Single edits to a minibinder against a Microlunatus B12 binding domain-containing protein

The target sequence, from a B12 binding domain-containing protein of Microlunatus: MHVDPAPATYVGTILTAVRSFNQNRVCAALDDADATLGLDTTIDEIVFPALRVVGTFWSSGTLDVAHEHVLSSAMTRWVAARSSVLPAPSRRGTILLAAGPEDLHTLALDCLDLLLVSRGVEVCNLGAQTPVASLLVALRSVHPSAVVVCSHTPTVASPAVRSVRAISDAGVPVYFAGSSFSSQFFRQNSPGVPLDGTLRESADVITSRHTTPPPEPSVLPREHFRQRAAASA

The starting design, a 72-residue minibinder: NLAELKDELKLIEEAIAHIERLMKAAREEAKKLTDGKDIRANRKYQQRPRDIHRLLMAIKRELQKMIRELEQ

Computed backbone of the complex, before any changes:
């Protein structure tokens, strides 16, 4: 019986590629993992473990910041390319995604976007550094079924917390993720829901709670926002 | 291909040795903590190196398996 390579095999290939700054080999490994193991497994068991290993070795001085940058750049490019080939949304309900104010980290957010779109979900992704006021402008225009705020920079926790509260005050379900939300007081008293699991688990929860299956045989025009979810510029 | 796998194994073994040093350092830092919040935070902090170590050991096992299969 032929057994597919374990996720760990792909992580090893990526780590070796990173040490030689070989972006093409990173992307090729992700393509192969996606084709062999599926998108969810590739994101949760390969992309993020590789980032954690490289990040740990960078912070300890074993790898340079350049190694982290080449990995995150390759993965950003790969996610964008992978998003561009996904089919149009089939589910009802729009999910709004944003990185919190002053937060430049979007890879996790873009991976969640990809997993939601792969489930047929319509996504509006505002990307990095979304101020609270801009989130509210988008909220009033998009009428999302839920919002996800990601913030991974602890020094910007207060603005990120304000974003979560503002969305909740507007009466819209809100999820939050990332190290900016580590305060136990906030987490225990928050009007929003923490996303503490895998991205697969987060995508499944959001899809099941805030979107509905495709409509029966009649086809409705869907002429807005899908192309922004595919990262077209 | 076999040579590439052996080179990859060597790099993974070096990474394992490094993470084991980080785990040892994290344990030594933990011995200095007295506050319950600090102890709980340190337990989660120590879990990250353990998770990485587990991953690297899994990578090593897969590489060793692949090398054995090619040498048969």
């Amino acid at each position: 019986m032929h057994v597919d390579p374990a996720p760990a095999t792909y992580v090893g290939t990526i780590l070796t590629a990173v040490r030689s700054f070989n972006q093409n080999r990173v992307c090729a490994a992700l393509d192969d993992a996606d084709a062999t193991l599926g998108l969810d497994t590739t994101i949760d068991e390969i992309v993020f473990p590789a980032l954690r290993v490289v990040g740990t070795f960078w912070s300890s001085g074993t790898l340079d910041v350049a190694h982290e940058h080449v990995l995150s750049s390759a993965m950003t490019r790969w996610v964008a390319a992978r998003s561009s080939v996904l089919p149009a949304p089939s589910r009802r309900g729009t999910i709004l995604l944003a990185a919190g104010p002053e937060d430049l980290h979007t890879l996790a957010l873009d991976c969640l976007d990809l997993l939601l779109v792969s489930r047929g979900v319509e996504v509006c992704n505002l990307g990095a550094q979304t101020p609270v006021a801009s989130l509210l402008v988008a909220l009033r225009s998009v009428h999302p079924s839920a919002v996800v705020v990601c913030s991974h920079t602890p020094t910007v926790a207060s603005p990120a917390v304000r974003s979560v509260r503002a969305i909740s005050d507007a009466g819209v379900p809100v999820y939050f993720a990332g190290s900016s939300f580590s305060s136990q007081f906030f987490r225990q008293n928050s009007p929003g829901v923490p996303l503490d699991g895998t991205l697969r688990e987060s995508a499944d929860v959001i899809t099941s709670r805030h979107t509905t299956p495709p409509p029966e045989p009649s086809v409705l025009p869907r002429e807005h926002f899908r192309q922004r979810a595919a990262a077209s510029a | 291909n076999l040579a590439e796998l052996k080179d990859e194994l060597k790099l993974i073994e070096e990474a394992i040795a490094h993470i084991e040093r980080l785990m040892k350092a994290a344990r030594e830092e933990a011995k200095k903590l007295t506050d319950g919040k600090d102890i709980r935070a340190n337990r989660k902090y120590q879990q990250r190196p353990r998770d990485i170590h587990r991953l690297l050991m899994a990578i090593k096992r897969e590489l060793q398996k692949m090398i054995r299969e090619l040498e048969q």

The site was mostly helical. The binder's first helix lay against target Thr16, Arg19, Phe57, Ser60 and Thr62, while its second met target Pro49, Thr56 and several residues from Ala6 to Gly12. All structures and outcomes here were computed rather than measured, so read every effect on binding as a prediction.

The first variant changed binder histidine 18 to arginine. This first-helix histidine had rested on target Phe57 and hydrogen bonded to Ser60 and Thr62. Interaction with the target was predicted to be disfavoured, so the starting design stayed. No reliable pose emerged, though a long, charged side chain may have fitted poorly here.

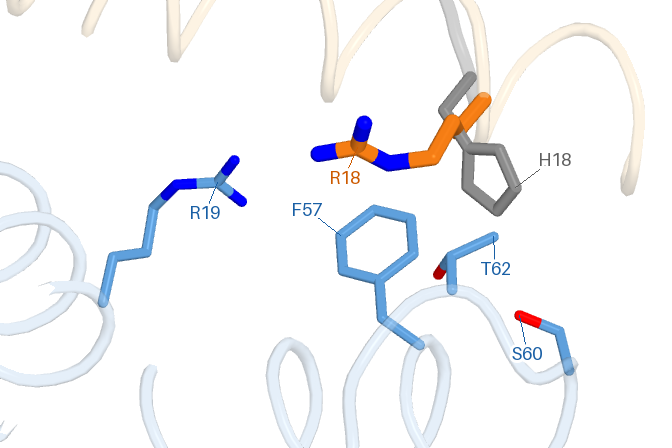
Histidine 18 to arginine near target Phe57, Ser60 and Thr62, with the old side chain gray, the new one orange and target residues blue. In every panel, a dashed line is a polar contact in that particular model; only those that persist from model to model count as bonds in the text.

Binder leucine 11, on the first helix against target Thr16 and Arg19, went to methionine. With this edit the modelled complex was about as tight as before, and leucine stayed. Methionine touched only target Arg19, so one flexible hydrophobic side chain apparently substituted for another.

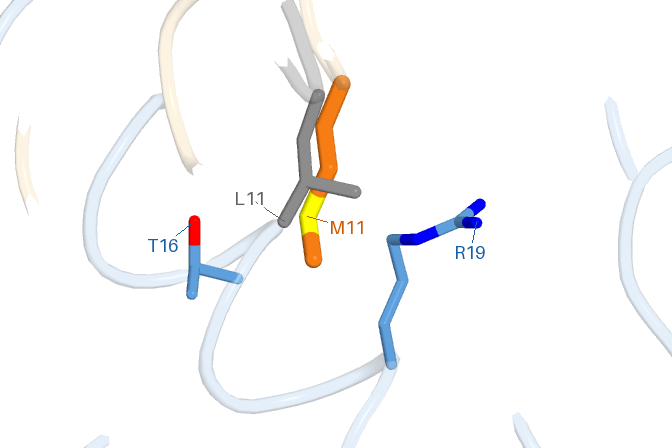
Leucine 11 to methionine beside target Thr16 and Arg19.

Next came binder histidine 18 to asparagine, again at target Phe57, Ser60 and Thr62. This variant was predicted to bind better and became the best design so far. Asparagine still touched target Phe57 and Thr62, without the hydrogen bonds, and binder Ile19 gained contact with that phenylalanine. A smaller residue may have let the helix settle against the ring.

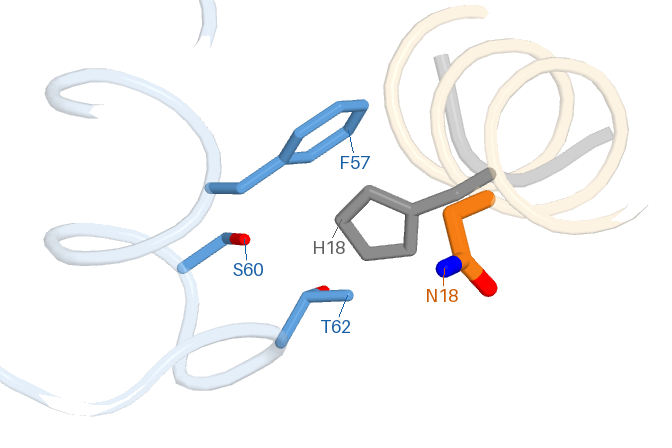
Histidine 18 to asparagine beside target Phe57, Ser60 and Thr62.

On the binder's second helix, arginine 48, which only grazed target Thr56, was changed to leucine. Computed binding trailed the best design so far by a wide margin, and the edit was dropped. The variant could not be placed with confidence, and so faint an original contact does not explain the loss.

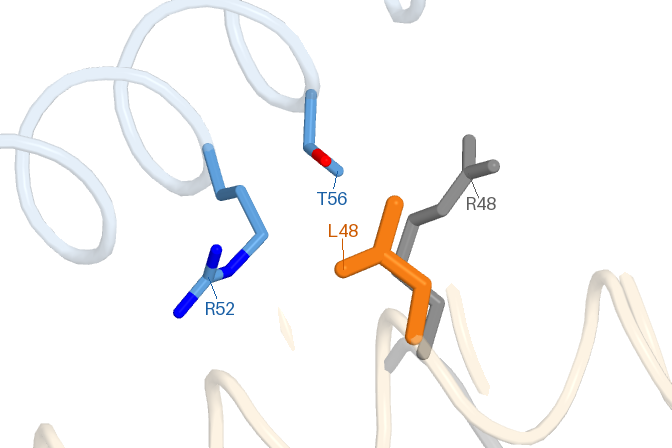
Arginine 48 to leucine near target Arg52 and Thr56.

Binder isoleucine 19 to valine shortened a side chain now resting on target Phe57. The variant was a far worse predicted binder than the best design so far and was set aside. Its pose was uncertain, but valine may have been too short to reach the ring.

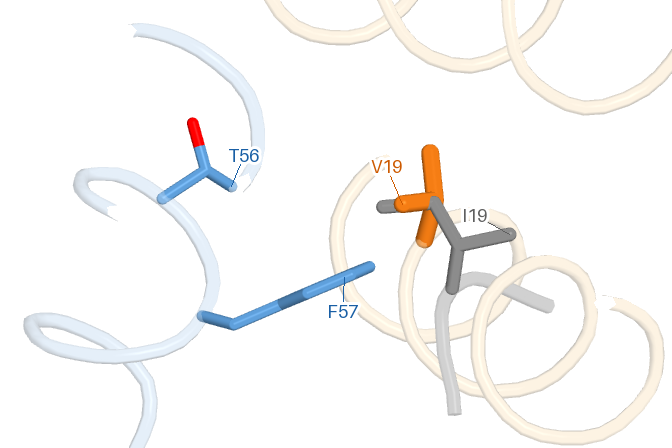
Isoleucine 19 to valine near target Thr56 and Phe57.

Binder glutamate 14, brushing target Arg19 from the first helix, went to glutamine. Interaction was predicted to be strongly disfavoured, so glutamate remained. There was no dependable structure to inspect, though the negative charge may have attracted the arginine even without close contact.

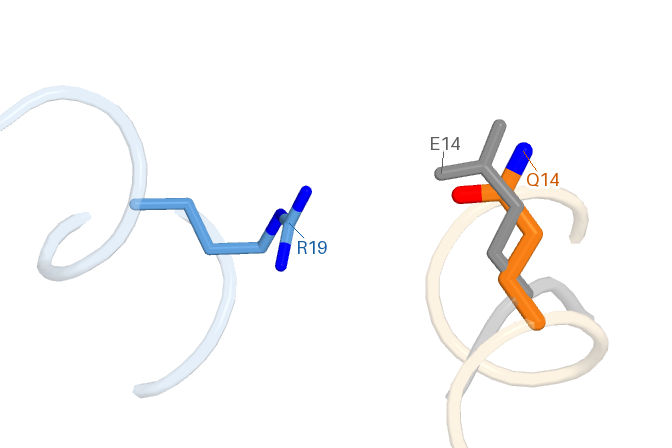
Glutamate 14 to glutamine near target Arg19.

Farther along that helix, binder leucine 22, which lay on target Ser60, became arginine. With this edit the complex was predicted to be much weaker, and leucine was retained. No clear binding arrangement emerged. A charge close to the hydrophobic patch around target Phe57 was plausibly costly.

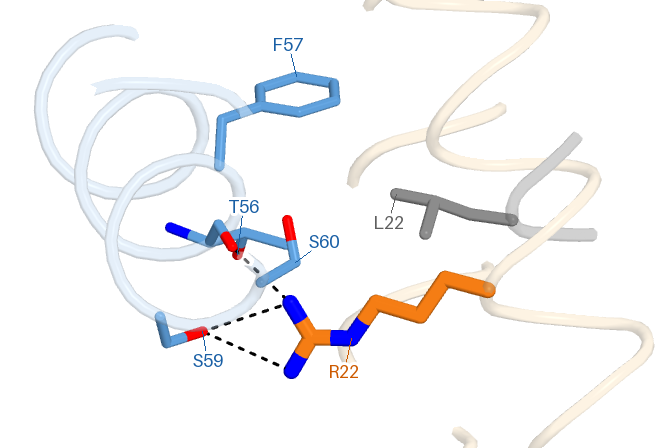
Leucine 22 to arginine near target Thr56, Phe57 and Ser60.

Binder glutamate 62 to alanine trimmed a second-helix residue that touched target Ala6, in a loop. The variant was predicted to bind far worse and was not kept. Its placement was unresolved, leaving lost reach, polarity or charge as possible causes.

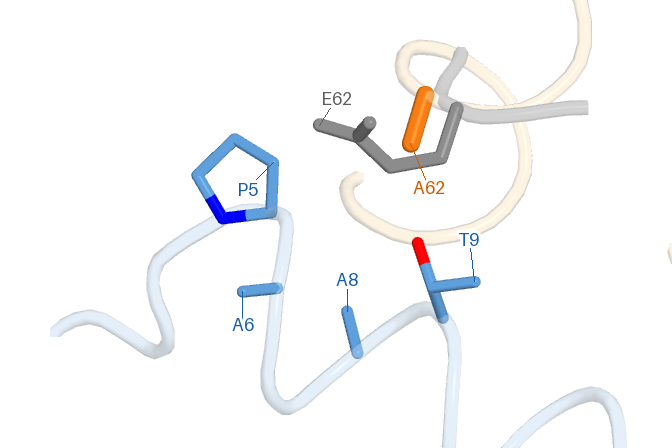
Glutamate 62 to alanine near target Ala6, Ala8 and Thr9.

Binder alanine 15, facing target Phe57 from the first helix, was changed to leucine. Modelled binding far surpassed that of the best design so far, and the edit was carried forward with Asn18. Leucine kept the contact with target Phe57, while binder Arg48 gained one with target Arg52. The larger hydrophobic side chain probably filled space beside the ring that alanine had left open.

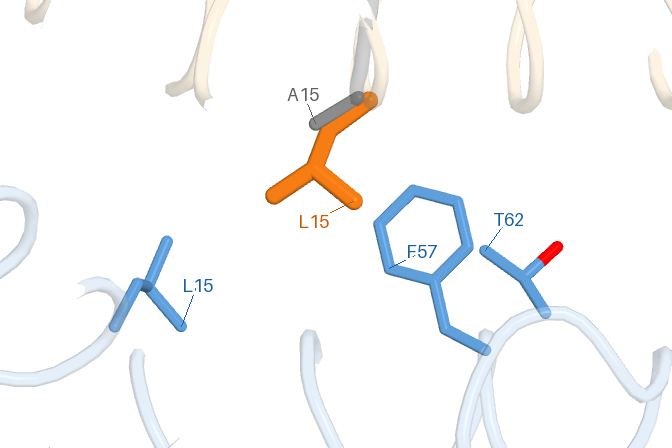
Alanine 15 to leucine near target Leu15, Phe57 and Thr62.

Binder isoleucine 12, a first-helix residue that just reached target Leu15, went to arginine. This was a much worse predicted binder than the best design so far and was discarded. Without a trustworthy pose, one can only suspect that the charge disturbed hydrophobic packing, at the interface or within the binder.

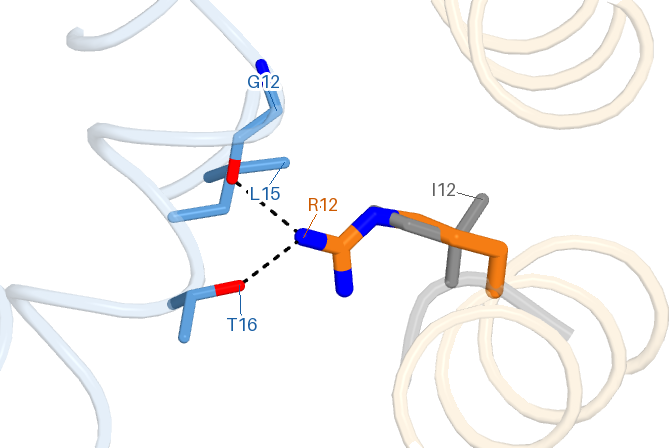
Isoleucine 12 to arginine near target Gly12, Leu15 and Thr16.

Binder glutamate 8 to methionine replaced a first-helix acid lying against target Thr16. Interaction was disfavoured in the prediction, so glutamate stayed. Methionine spread over target Gly12, Thr13 and Thr16, while binder Arg48 lost target Arg52. The broader contact perhaps failed to repay the removal of a negative charge near target Arg25.

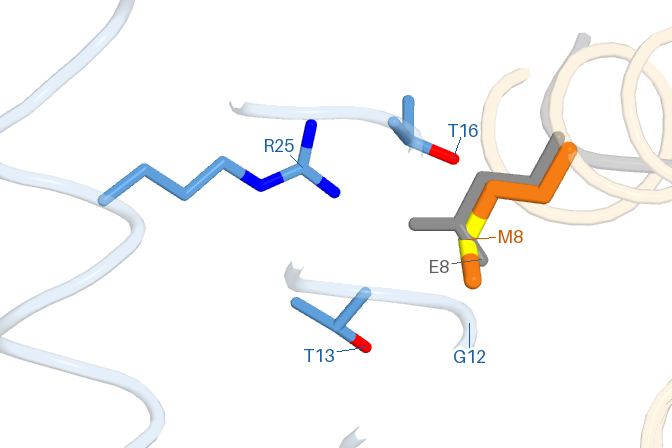
Glutamate 8 to methionine near target Gly12, Thr13, Thr16 and Arg25.

Binder leucine 11, still against target Thr16 and Arg19, was changed to tyrosine. With this edit the modelled complex was tighter, making it the best design so far. Tyrosine held those contacts and reached target Leu15. Binder Asp7 formed a salt bridge with target Arg19, although binder Leu55 lost a contact with target Ala8. The broad ring may have steadied the arginine for that charge pairing.

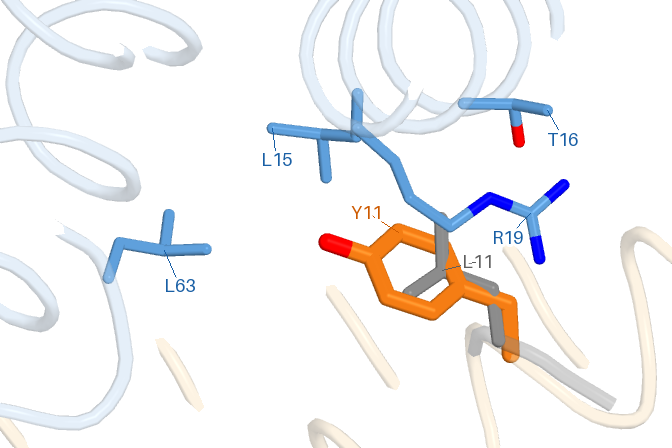
Leucine 11 to tyrosine near target Leu15, Thr16 and Arg19.

Binder proline 49, in the second helix with no lasting target contact, went to leucine. The variant was predicted to bind better, and the edit was carried forward. Leucine only skimmed target Thr56, but binder Leu22 reached target Phe57 and binder Leu55 regained target Ala8, while binder Arg48 parted from target Arg52. Proline lacks the backbone hydrogen that helices use for bonding, so the benefit may have come from a more regular helix.

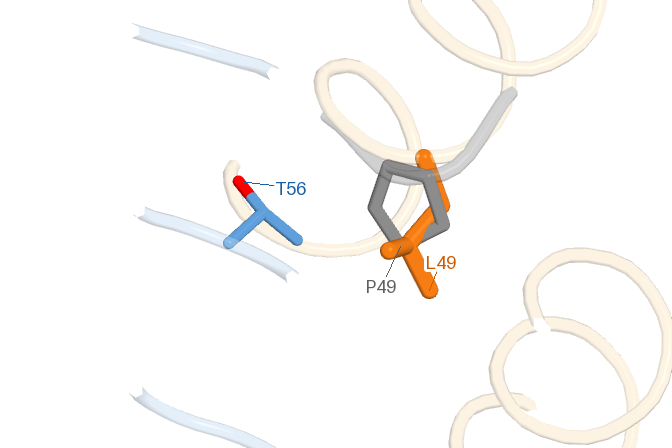
Proline 49 to leucine near target Thr56.

Binder glutamate 8, by now touching target Thr16 and forming a salt bridge with target Arg25, was shortened to aspartate. Computed binding resembled that of the best design so far, which stood unchanged. Aspartate kept the threonine contact but not the bridge, suggesting that a nearby negative charge was enough.

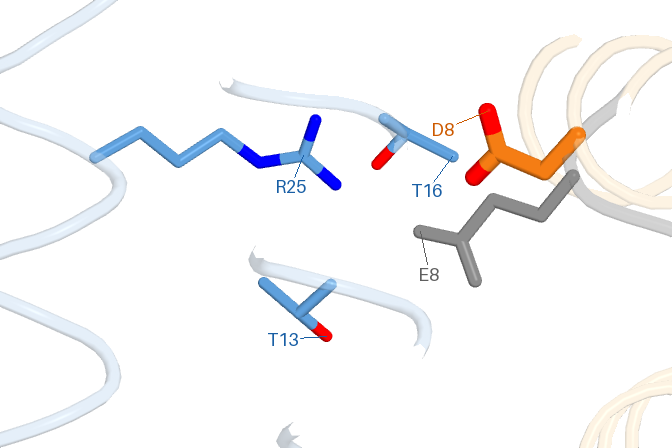
Glutamate 8 to aspartate near target Thr13, Thr16 and Arg25.

Binder glutamate 62 to aspartate made the same shortening beside target Ala6. The variant was about as good a predicted binder as the best design so far and was not adopted. Aspartate exchanged that contact for a hydrogen bond to target Thr9, apparently an even trade that alanine's side chain could not have made.

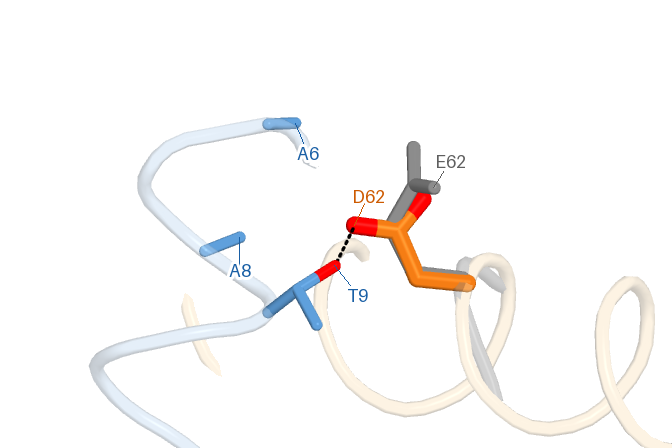
Glutamate 62 to aspartate near target Ala6, Ala8 and Thr9.

Binder tyrosine 11, at this point resting on target Thr16 and Arg19, became glutamate. Interaction was predicted to be disfavoured, and tyrosine stayed. The glutamate touched target Thr16 and made a salt bridge and a backbone hydrogen bond with target Arg19. Binder Glu14 also paired with that arginine, while binder Asp7 let go. Another acid probably competed with its neighbours and gave up the nonpolar surface that leucine, methionine and tyrosine offered.

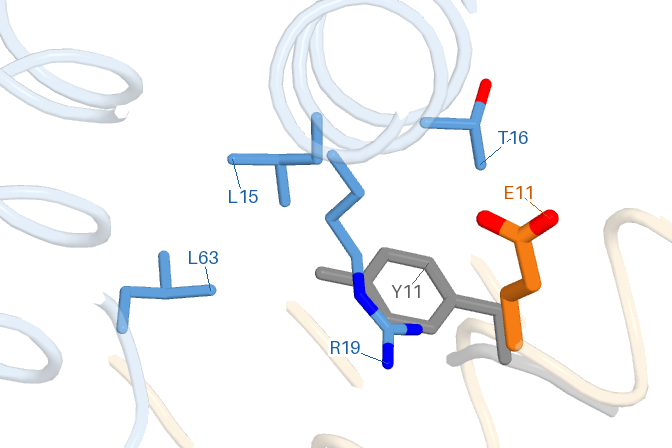
Tyrosine 11 to glutamate near target Leu15, Thr16 and Arg19.

Binder leucine 55, on the second helix against target Ala8, was changed to phenylalanine. With this edit the modelled complex was far weaker, so leucine remained. The ring lay instead on target Val11, Pro49 and Val53, and binder Asp51 gained a salt bridge with target Arg52. These contacts do not explain the loss, though the rigid ring may have strained the fit.

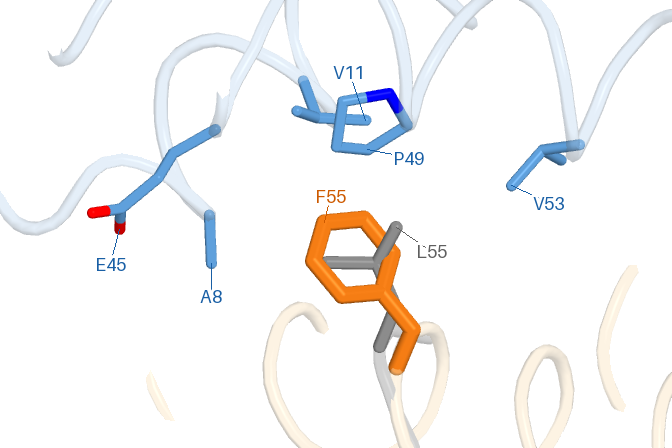
Leucine 55 to phenylalanine near target Ala8, Val11, Pro49 and Val53.

Binder isoleucine 19 to phenylalanine enlarged a side chain lying on target Phe57. The variant was predicted to bind worse and was dropped. The new ring touched target Thr56 as well as Phe57. Since valine had also lost ground, the position seemed to need isoleucine's particular size and shape.

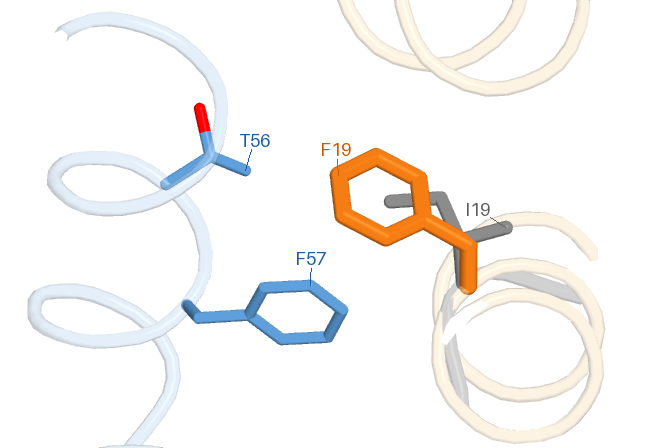
Isoleucine 19 to phenylalanine near target Thr56 and Phe57.

The best design overall combined histidine 18 to asparagine, alanine 15 to leucine, leucine 11 to tyrosine and proline 49 to leucine. It was predicted to bind far better than the start, with a confidently modelled interface.

Its sequence: NLAELKDELKYIEELIANIERLMKAAREEAKKLTDGKDIRANRKYQQRLRDIHRLLMAIKRELQKMIRELEQ

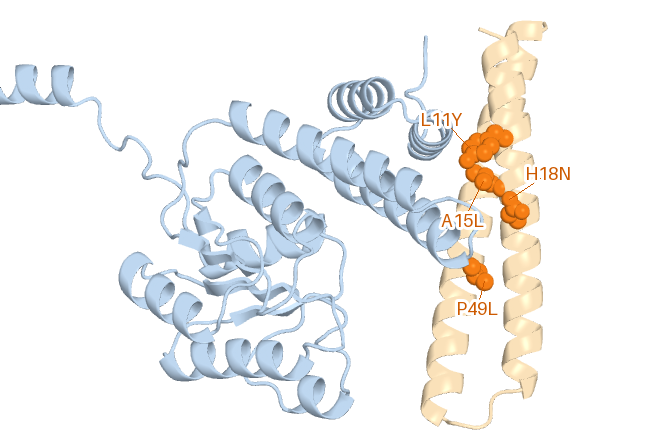
The whole final complex, with the target pale blue, the binder pale orange and side chains that differ from the start as orange spheres.

For this target, the predictions favoured aliphatic side chains around target Phe57, supplied by binder Leu15, Ile19 and Leu22, with a compact Asn18 alongside. At target Thr16, Arg19 and Arg25, they favoured the ring of binder Tyr11 flanked by acids at binder positions 7, 8 and 14. On the second helix, the preferred design had leucine in place of proline at 49 and kept Arg48. Binder Ile52 and Leu56 covered target Val53, Thr56 and Phe57, binder Leu55 and Ile59 lay around target Ala8, and either acid served at binder position 62.

The predictions argued against arginine at binder positions 12, 18 and 22, against removing the charges at 8, 14, 48 and 62, and against an acid at 11. They also disfavoured valine at 19 and phenylalanine at 19 or 55, even though those rings touched more of the target.